Client: Which surface of this DUF1659 domain-containing protein does the antibody Fv cover?

Target: MNFELAEQSIQYTFGNKRYTNGLKSRMIKNVKKGAAADDLKKVGQAIAGLQEDSLDDVILVQKQRVIEAAE

Starting Fv: VH: QVQLVQSGAEVKKPGASVKVSCKAFGYGFTRSIIHWVRQAPGQGLEWVGWIIIEIGIPNYAQKFQGRVTMTRDTSISTAYMELSRLRSDDTAVYYCARNLPEYGALGIWGQGTMVTVSS VL: DIQMTQSPSSVSASVGDRVTIACRASESVDDDLNWYQQRPGKAPQLLIYAASRLKSGVPSRFSGSGSGTDFTLTINSLQPEDFATYYCQQDQYLPWTFGGGTKLEIK

Predicted starting complex, target first:
């Protein structure tokens, strides 16, 4: 039995005093397999800058399917 | 004061490509996200994708992956959307739109560019 | 993708009426819900963002409410210029998705 990546998403958590509890999360779905962590962080930093927020967290979320192992 | 002005209407044959421009006037082009939204005649709105202007990184709706390219030229405050292998169901008005600086909503819209794809 | 369902698809009303338009998301979008007005032949215009925040310059007769999956746009004391199509849109999850629209017509 093996795991096969079925989907992945990136969750960005933004910080600002205007948010309830100071934090707001956004999810980007359909992140390409093999996306570099540095590039994902750069996207989050650019979005945070546009919103005048801090970038407080970046979480890669994966769904993996259990599949039959090749012989 | 902030304004987006798009290129003129296009008539194309199936299989061709179209490139629509969106020129920004006023404050803050480099610190924006430019979105592209289309509307077929008599239909609702459909998000095509965005480009984060500062870093030049686009994100496309899955339906358009492989056919759409979004770029920008910060020296002339202009974003572009190119759609290839056009089909008749790509006939629509294509809008560029910009997010509000503090929020992720589409606060500023271009006037739209009609793209007609006919045999 | 998040499905956005608007109801009704159209409504006829008179100047001075109060109109309510509903929008439902297939998954929670917290308060990441925007409302747009589109007059015939014009680009959409943002009315409300973050479910309930009025964009600068939008008349106070417009209001938004809701969170999670169920959202409402209310127009108090309808004016002639309010006859248009209204769209909801979620901006929590890419791809961003729009509702099918609600056409508001003069009776």
């Amino acid at each position: 039995m093996n795991f096969e990546l079925a989907e992945q998403s990136i969750q960005y958590t933004f910080g600002n005093k205007r948010y309830t509890n100071g934090l707001k999360s956004r999810m980007i779905k359909n992140v390409k397999k093999g996306a570099a962590a540095d590039d994902l962080k750069k996207v989050g930093q650019a979005i945070a800058g546009l919103q005048e927020d801090s970038l407080d967290d970046v979480i890669l979320v994966q769904k993996q399917r259990v599949i039959e192992a090749a012989e | 004061q902030v304004q987006l002005v798009q290129s003129g209407a296009e008539v194309k044959k199936p299989g061709a490509s179209v490139k629509v421009s969106c020129k920004a006037f006023g404050y803050g082009f480099t610190r924006s996200i430019i979105h592209w939204v289309r509307q077929a005649p008599g239909q609702g709105l459909e998000w095509v994708g965005w480009i984060i202007i500062e870093i030049g990184i686009p994100n496309y709706a899955q339906k358009f992956q492989g056919r759409v390219t979004m770029t920008r030229d910060t020296s002339i405050s202009t974003a572009y959307m190119e759609l290839s292998r056009l089909r008749s169901d790509d006939t629509a008005v294509y809008y560029c739109a910009r997010n509000l600086p503090e929020y992720g909503a589409l606060g500023i819209w271009g006037q739209g560019t009609m793209v007609t794809v006919s045999s | 993708d998040i499905q956005m369902t608007q109801s009704p698809s159209s409504v006829s009303a008179s100047v001075g009426d109060r109109v309510t338009i509903a929008c439902r998301a297939s998954e929670s979008v917290d308060d990441d819900l925007n409302w747009y007005q589109q007059r015939p032949g014009k680009a959409p215009q943002l009315l409300i963002y973050a479910a309930s925040r009025l964009k600068s310059g939008v008349p106070s007769r417009f209001s938004g409410s809701g969170s999670g999956t169920d959202f409402t746009l209310t127009i108090n004391s309808l004016q002639p210029e309010d006859f248009a199509t209204y769209y909801c849109q979620q901006d929590q999850y890419l791809p961003w998705t729009f509702g099918g629209g609600t056409k508001l017509e003069i009776k």

Consultant: It covers a helix, a strand and nearby loops. The heavy chain (HC) lies against target Val43, Ile47 and Leu50 on the helix, while the light chain (LC) follows target Lys24 to Lys29. Numbering is sequential along each chain. All structures and outcomes here come from computation, not experiment. Each mutant is compared with the template, the best design so far.

Client: True or false: HC E102I changes binding very little.

Consultant: True, as predicted. In CDR-H3, Glu102 hydrogen-bonds through its backbone to target Arg18, whereas isoleucine rests against target Gln51. HC Gln62 gains contact with target Asn30, but LC Asp32 loses its salt bridge to target Arg26. These changes may cancel, and the template stays.

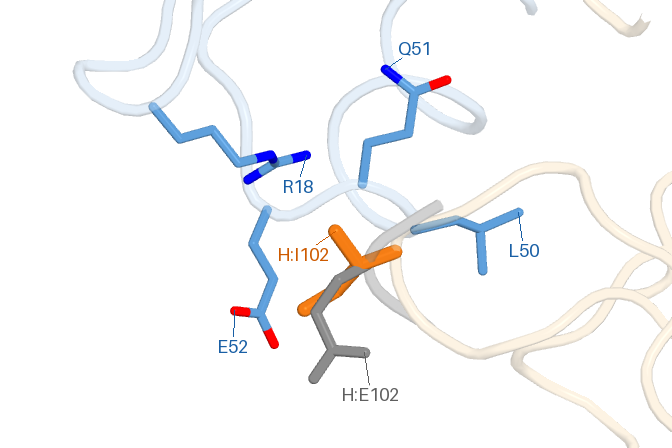
HC E102I, with the old side chain gray, the new one orange, and target Arg18, Leu50, Gln51 and Glu52 blue. These views use one predicted model apiece and draw its polar contacts as dashes; some don't hold up in repeat predictions, and the text doesn't count them.

Client: Is HC P101D a gain, a loss or neutral?

Consultant: Neutral in the model, so it is not kept. Proline and aspartate alike only graze target Leu50 and Gln51, which suggests this CDR-H3 side chain contributes little directly.

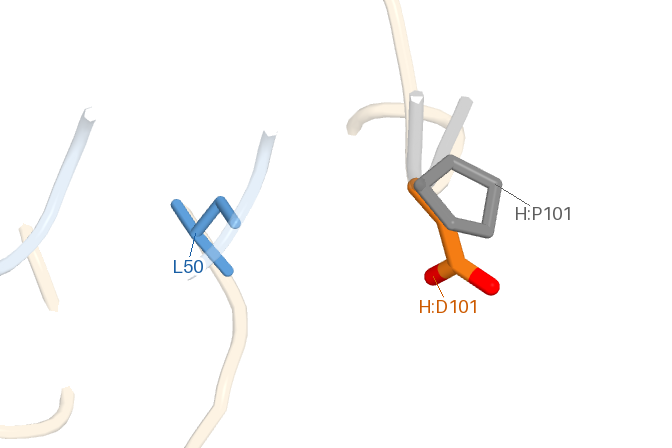
HC P101D beside target Leu50.

Client: Choose one label for HC Y103D: beneficial, detrimental or neutral.

Consultant: Detrimental, by prediction. HC Tyr103 lies against target Arg18, and with aspartate the complex cannot be placed reliably. An acid might seem a natural partner for arginine, but the broad aromatic face probably matters more. Tyrosine stays.

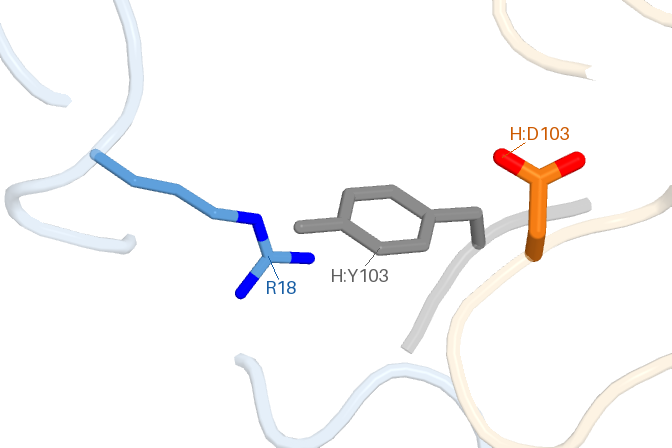
HC Y103D beside target Arg18.

Client: True or false: LC L94H makes little difference.

Consultant: True, computationally. Histidine keeps this CDR-L3 leucine's contact with target Ile28 and adds a main-chain hydrogen bond with target Met27, a kind of bond that needs no particular side chain. The template keeps leucine.

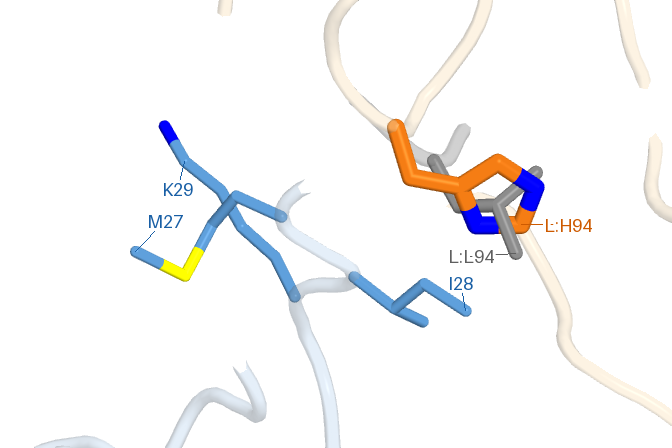
LC L94H with target Met27, Ile28 and Lys29.

Client: Label the HC E102P mutant as gain, loss or neutral.

Consultant: Predicted neutral. Proline gives up the backbone bond to target Arg18 and only brushes target Arg26. The salt bridge from LC Asp91 to target Arg26 also goes, as does the main-chain bond from LC Gln92 to target Met27. The contacts do not explain why this costs so little. The template is unchanged.

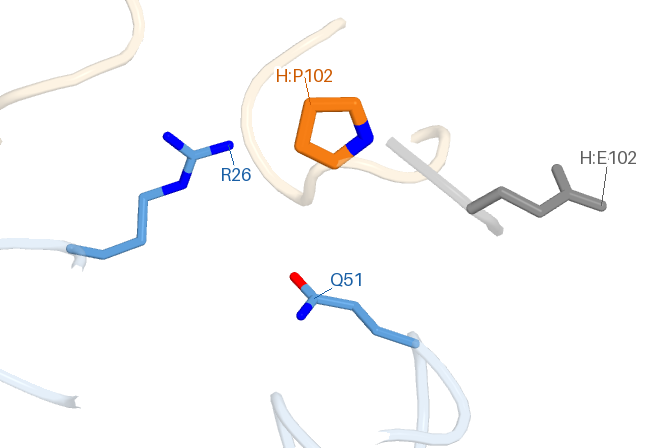
HC E102P near target Arg26 and Gln51, with the old binder laid onto the new pose.

Client: Is HC G104L beneficial, detrimental or neutral?

Consultant: Beneficial in the prediction, and it becomes the template. Glycine hardly reaches target Arg26, while leucine packs against it, plausibly filling empty space beside CDR-H3. HC Ile57 also picks up target Asp39, and HC Glu102 now touches target Glu52, bringing negative charges together.

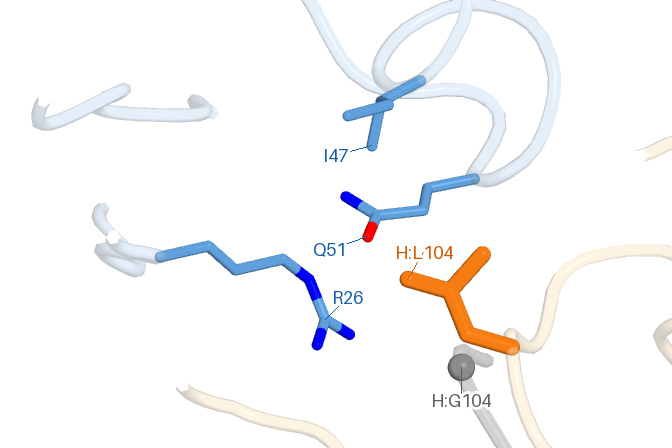
HC G104L with target Arg26, Ile47 and Gln51.

Client: True or false: against this template, HC E102Y changes binding very little.

Consultant: False; predicted binding improves, and the edit is kept. Like the glutamate in this template, tyrosine forms a main-chain bond with target Leu50 and touches target Glu52, but it is uncharged. Relief of repulsion is the likely reason. That repulsion appears only with HC Leu104, which may be why isoleucine and proline bring no benefit on the starting design.

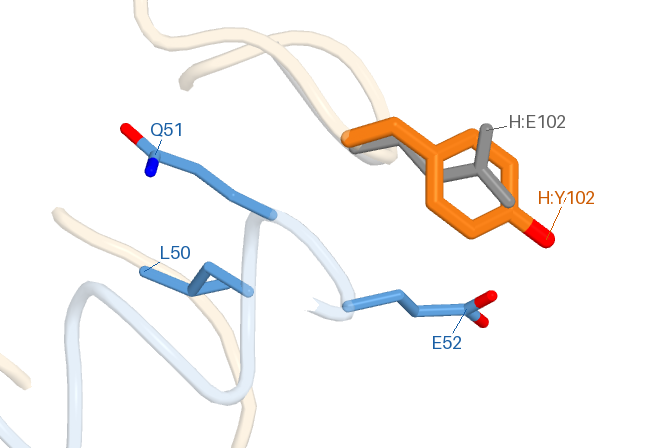
HC E102Y with target Leu50, Gln51 and Glu52.

Client: Gain, loss or neutral for LC Y93F?

Consultant: A predicted gain, carried forward. Either ring sits against target Met27 and Lys29, so the contacts offer no explanation. Perhaps this CDR-L3 site suits a ring without a polar hydroxyl.

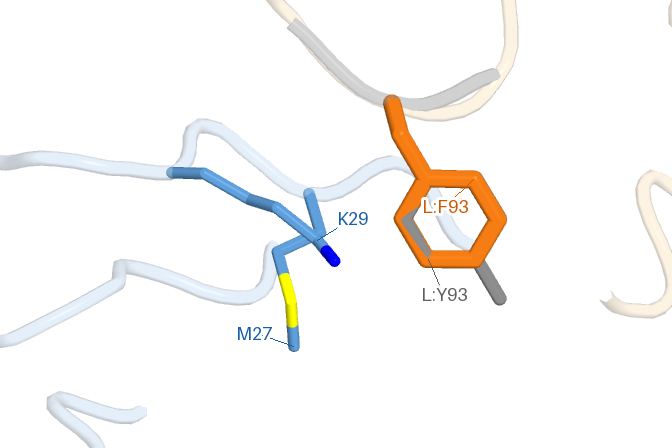
LC Y93F with target Met27 and Lys29.

Client: Which label fits LC L94F: beneficial, detrimental or neutral?

Consultant: Detrimental, with a large predicted drop, so leucine stays. Both residues touch target Ile28 and form main-chain bonds with target Met27 and Lys29, and the mutant even adds contact between HC Ile57 and target Asp39. The larger ring may fit poorly, though the contacts do not show it.

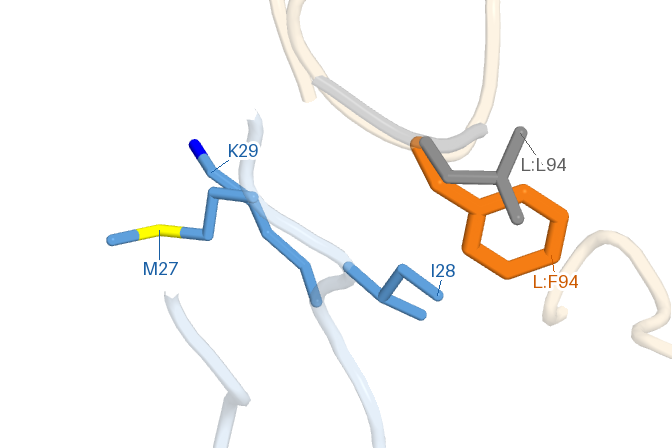
LC L94F with target Met27, Ile28 and Lys29.

Client: True or false: LC L94Y leaves binding much as it is.

Consultant: False; modelled binding deteriorates sharply, and the edit is dropped. Tyrosine keeps leucine's contacts, while HC Trp50 gains target Ile28 and HC Ile52 gains target Ala46. Since the smaller histidine is tolerated, albeit on an earlier template, I infer that six-membered rings are too bulky here.

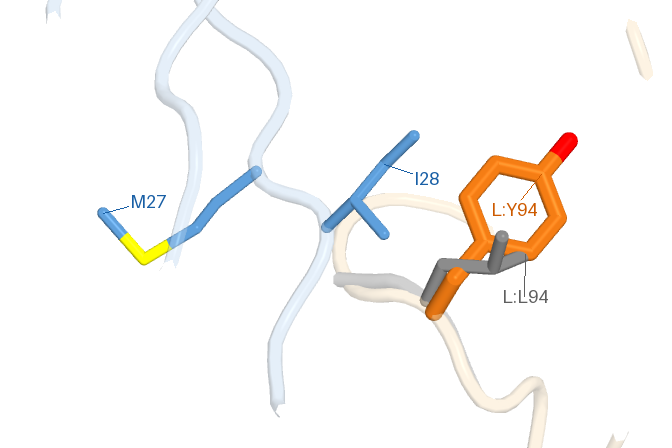
LC L94Y with target Met27 and Ile28.

Client: How would you label LC D31Y: gain, loss or neutral?

Consultant: Neutral, as computed, and not adopted. In this template the CDR-L1 aspartate only skims target Lys24, so there seems little to lose. Tyrosine finds no lasting partner, although LC Gln92 gains a hydrogen bond to the backbone of target Ser25.

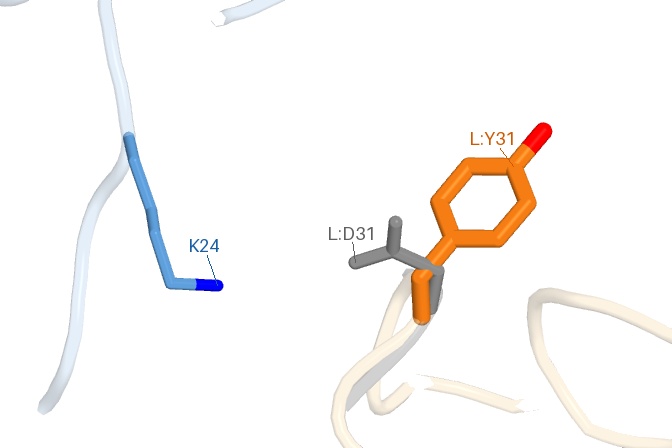
LC D31Y beside target Lys24.

Client: Beneficial, detrimental or neutral for LC E27Y?

Consultant: Predicted to be detrimental. Glu27 in CDR-L1 forms a salt bridge with target Lys29, whereas tyrosine makes no stable contact. LC Phe93 loses its hold on that lysine too, so the acid may help position it. Glutamate stays.

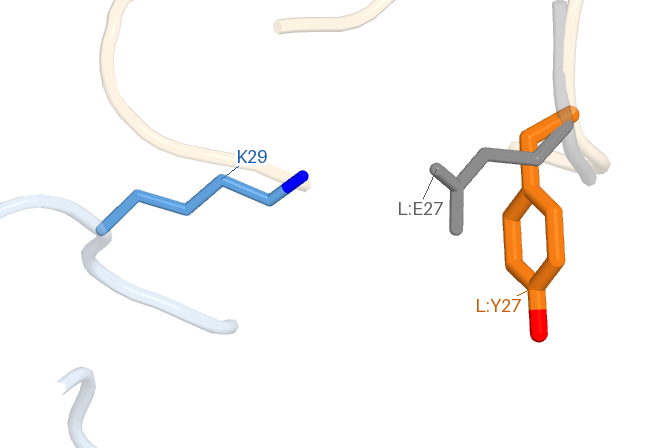
LC E27Y beside target Lys29.

Client: True or false: LC D32K has little effect.

Consultant: False; predicted binding deteriorates greatly. The CDR-L1 aspartate pairs with target Lys24, whereas lysine presses against the likewise positive target Arg26. The pose shifts, and LC Gln92 and Leu94 lose their main-chain bonds with target Met27. Reversing the charge probably unsettles the pairing along the strand, and the template stands.

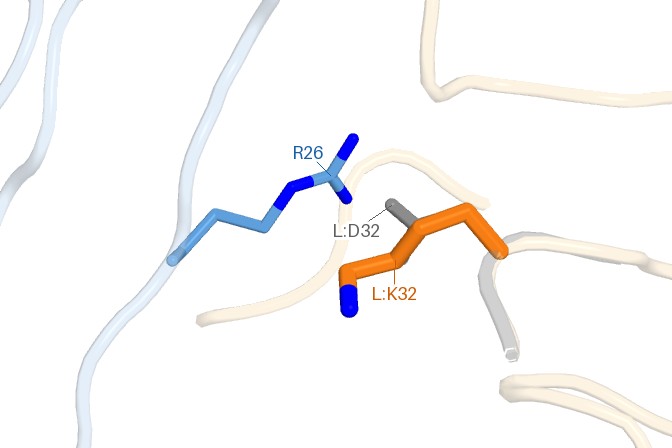
LC D32K beside target Arg26, with the old binder laid onto the new pose.

Client: Is the HC Y102R mutant a gain, a loss or neutral?

Consultant: A computed gain, and the new template. Arginine retains the main-chain bond with target Leu50 and the contact with target Glu52, now with a salt bridge as well. It also lies against target Gln51 and bonds through its backbone to target Arg18. These additions apparently outweigh the positive charge of Arg18 nearby.

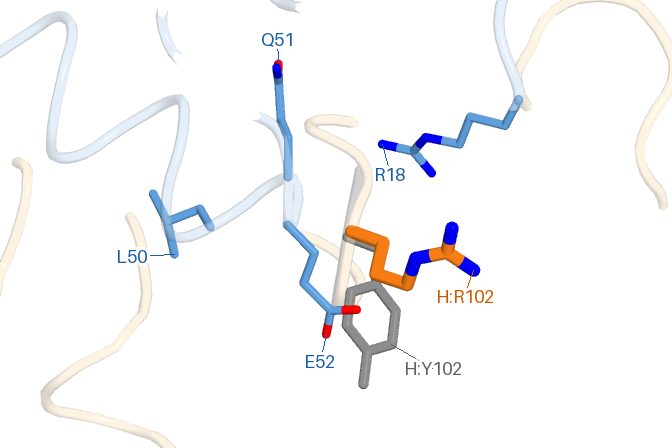
HC Y102R with target Arg18, Leu50, Gln51 and Glu52.

Client: Choose a label for HC S32I: beneficial, detrimental or neutral.

Consultant: Neutral by prediction, so serine stays. Either residue at this CDR-H1 position scarcely reaches target Leu50, so the added hydrophobic bulk seems to go unused.

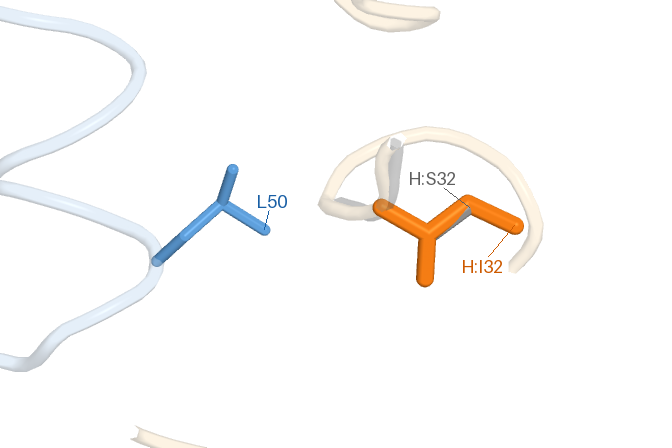
HC S32I beside target Leu50.

Client: Which design ranks best overall?

Consultant: The one carrying HC E102R, HC G104L and LC Y93F. It is predicted to bind far better than the start, with a confidently modelled interface.

Final Fv: VH: QVQLVQSGAEVKKPGASVKVSCKAFGYGFTRSIIHWVRQAPGQGLEWVGWIIIEIGIPNYAQKFQGRVTMTRDTSISTAYMELSRLRSDDTAVYYCARNLPRYLALGIWGQGTMVTVSS VL: DIQMTQSPSSVSASVGDRVTIACRASESVDDDLNWYQQRPGKAPQLLIYAASRLKSGVPSRFSGSGSGTDFTLTINSLQPEDFATYYCQQDQFLPWTFGGGTKLEIK

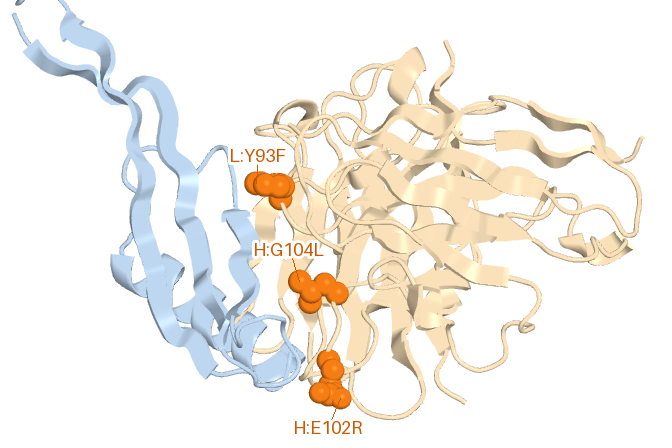
The whole final complex, with the target pale blue, the binder pale orange, and side chains that differ from the start as orange spheres.

Client: So what does this target want from a binder?

Consultant: The modelled interface covers the target helix with hydrophobic side chains: HC Ile33 on Leu50, HC Trp50 on Ile47, and HC Ile52, Ile55 and Ile57 on Val43, though no mutant tests them. In CDR-H3, the predictions favor arginine at 102 facing target Glu52, tyrosine over aspartate at 103, and leucine at 104 against target Arg26.

Along the target's basic strand and the adjoining loop, they favor acids: LC Glu27 for Lys29, LC Asp32 for Lys24 and the untested LC Asp91 for Arg26. They also favor main-chain pairing with CDR-L3, phenylalanine at LC 93 and a leucine-sized residue at LC 94. They disfavor lysine at LC 32, phenylalanine or tyrosine at LC 94, and giving up the salt bridge at LC 27, while edits at the lightly engaged HC 32, HC 101 and LC 31 change little.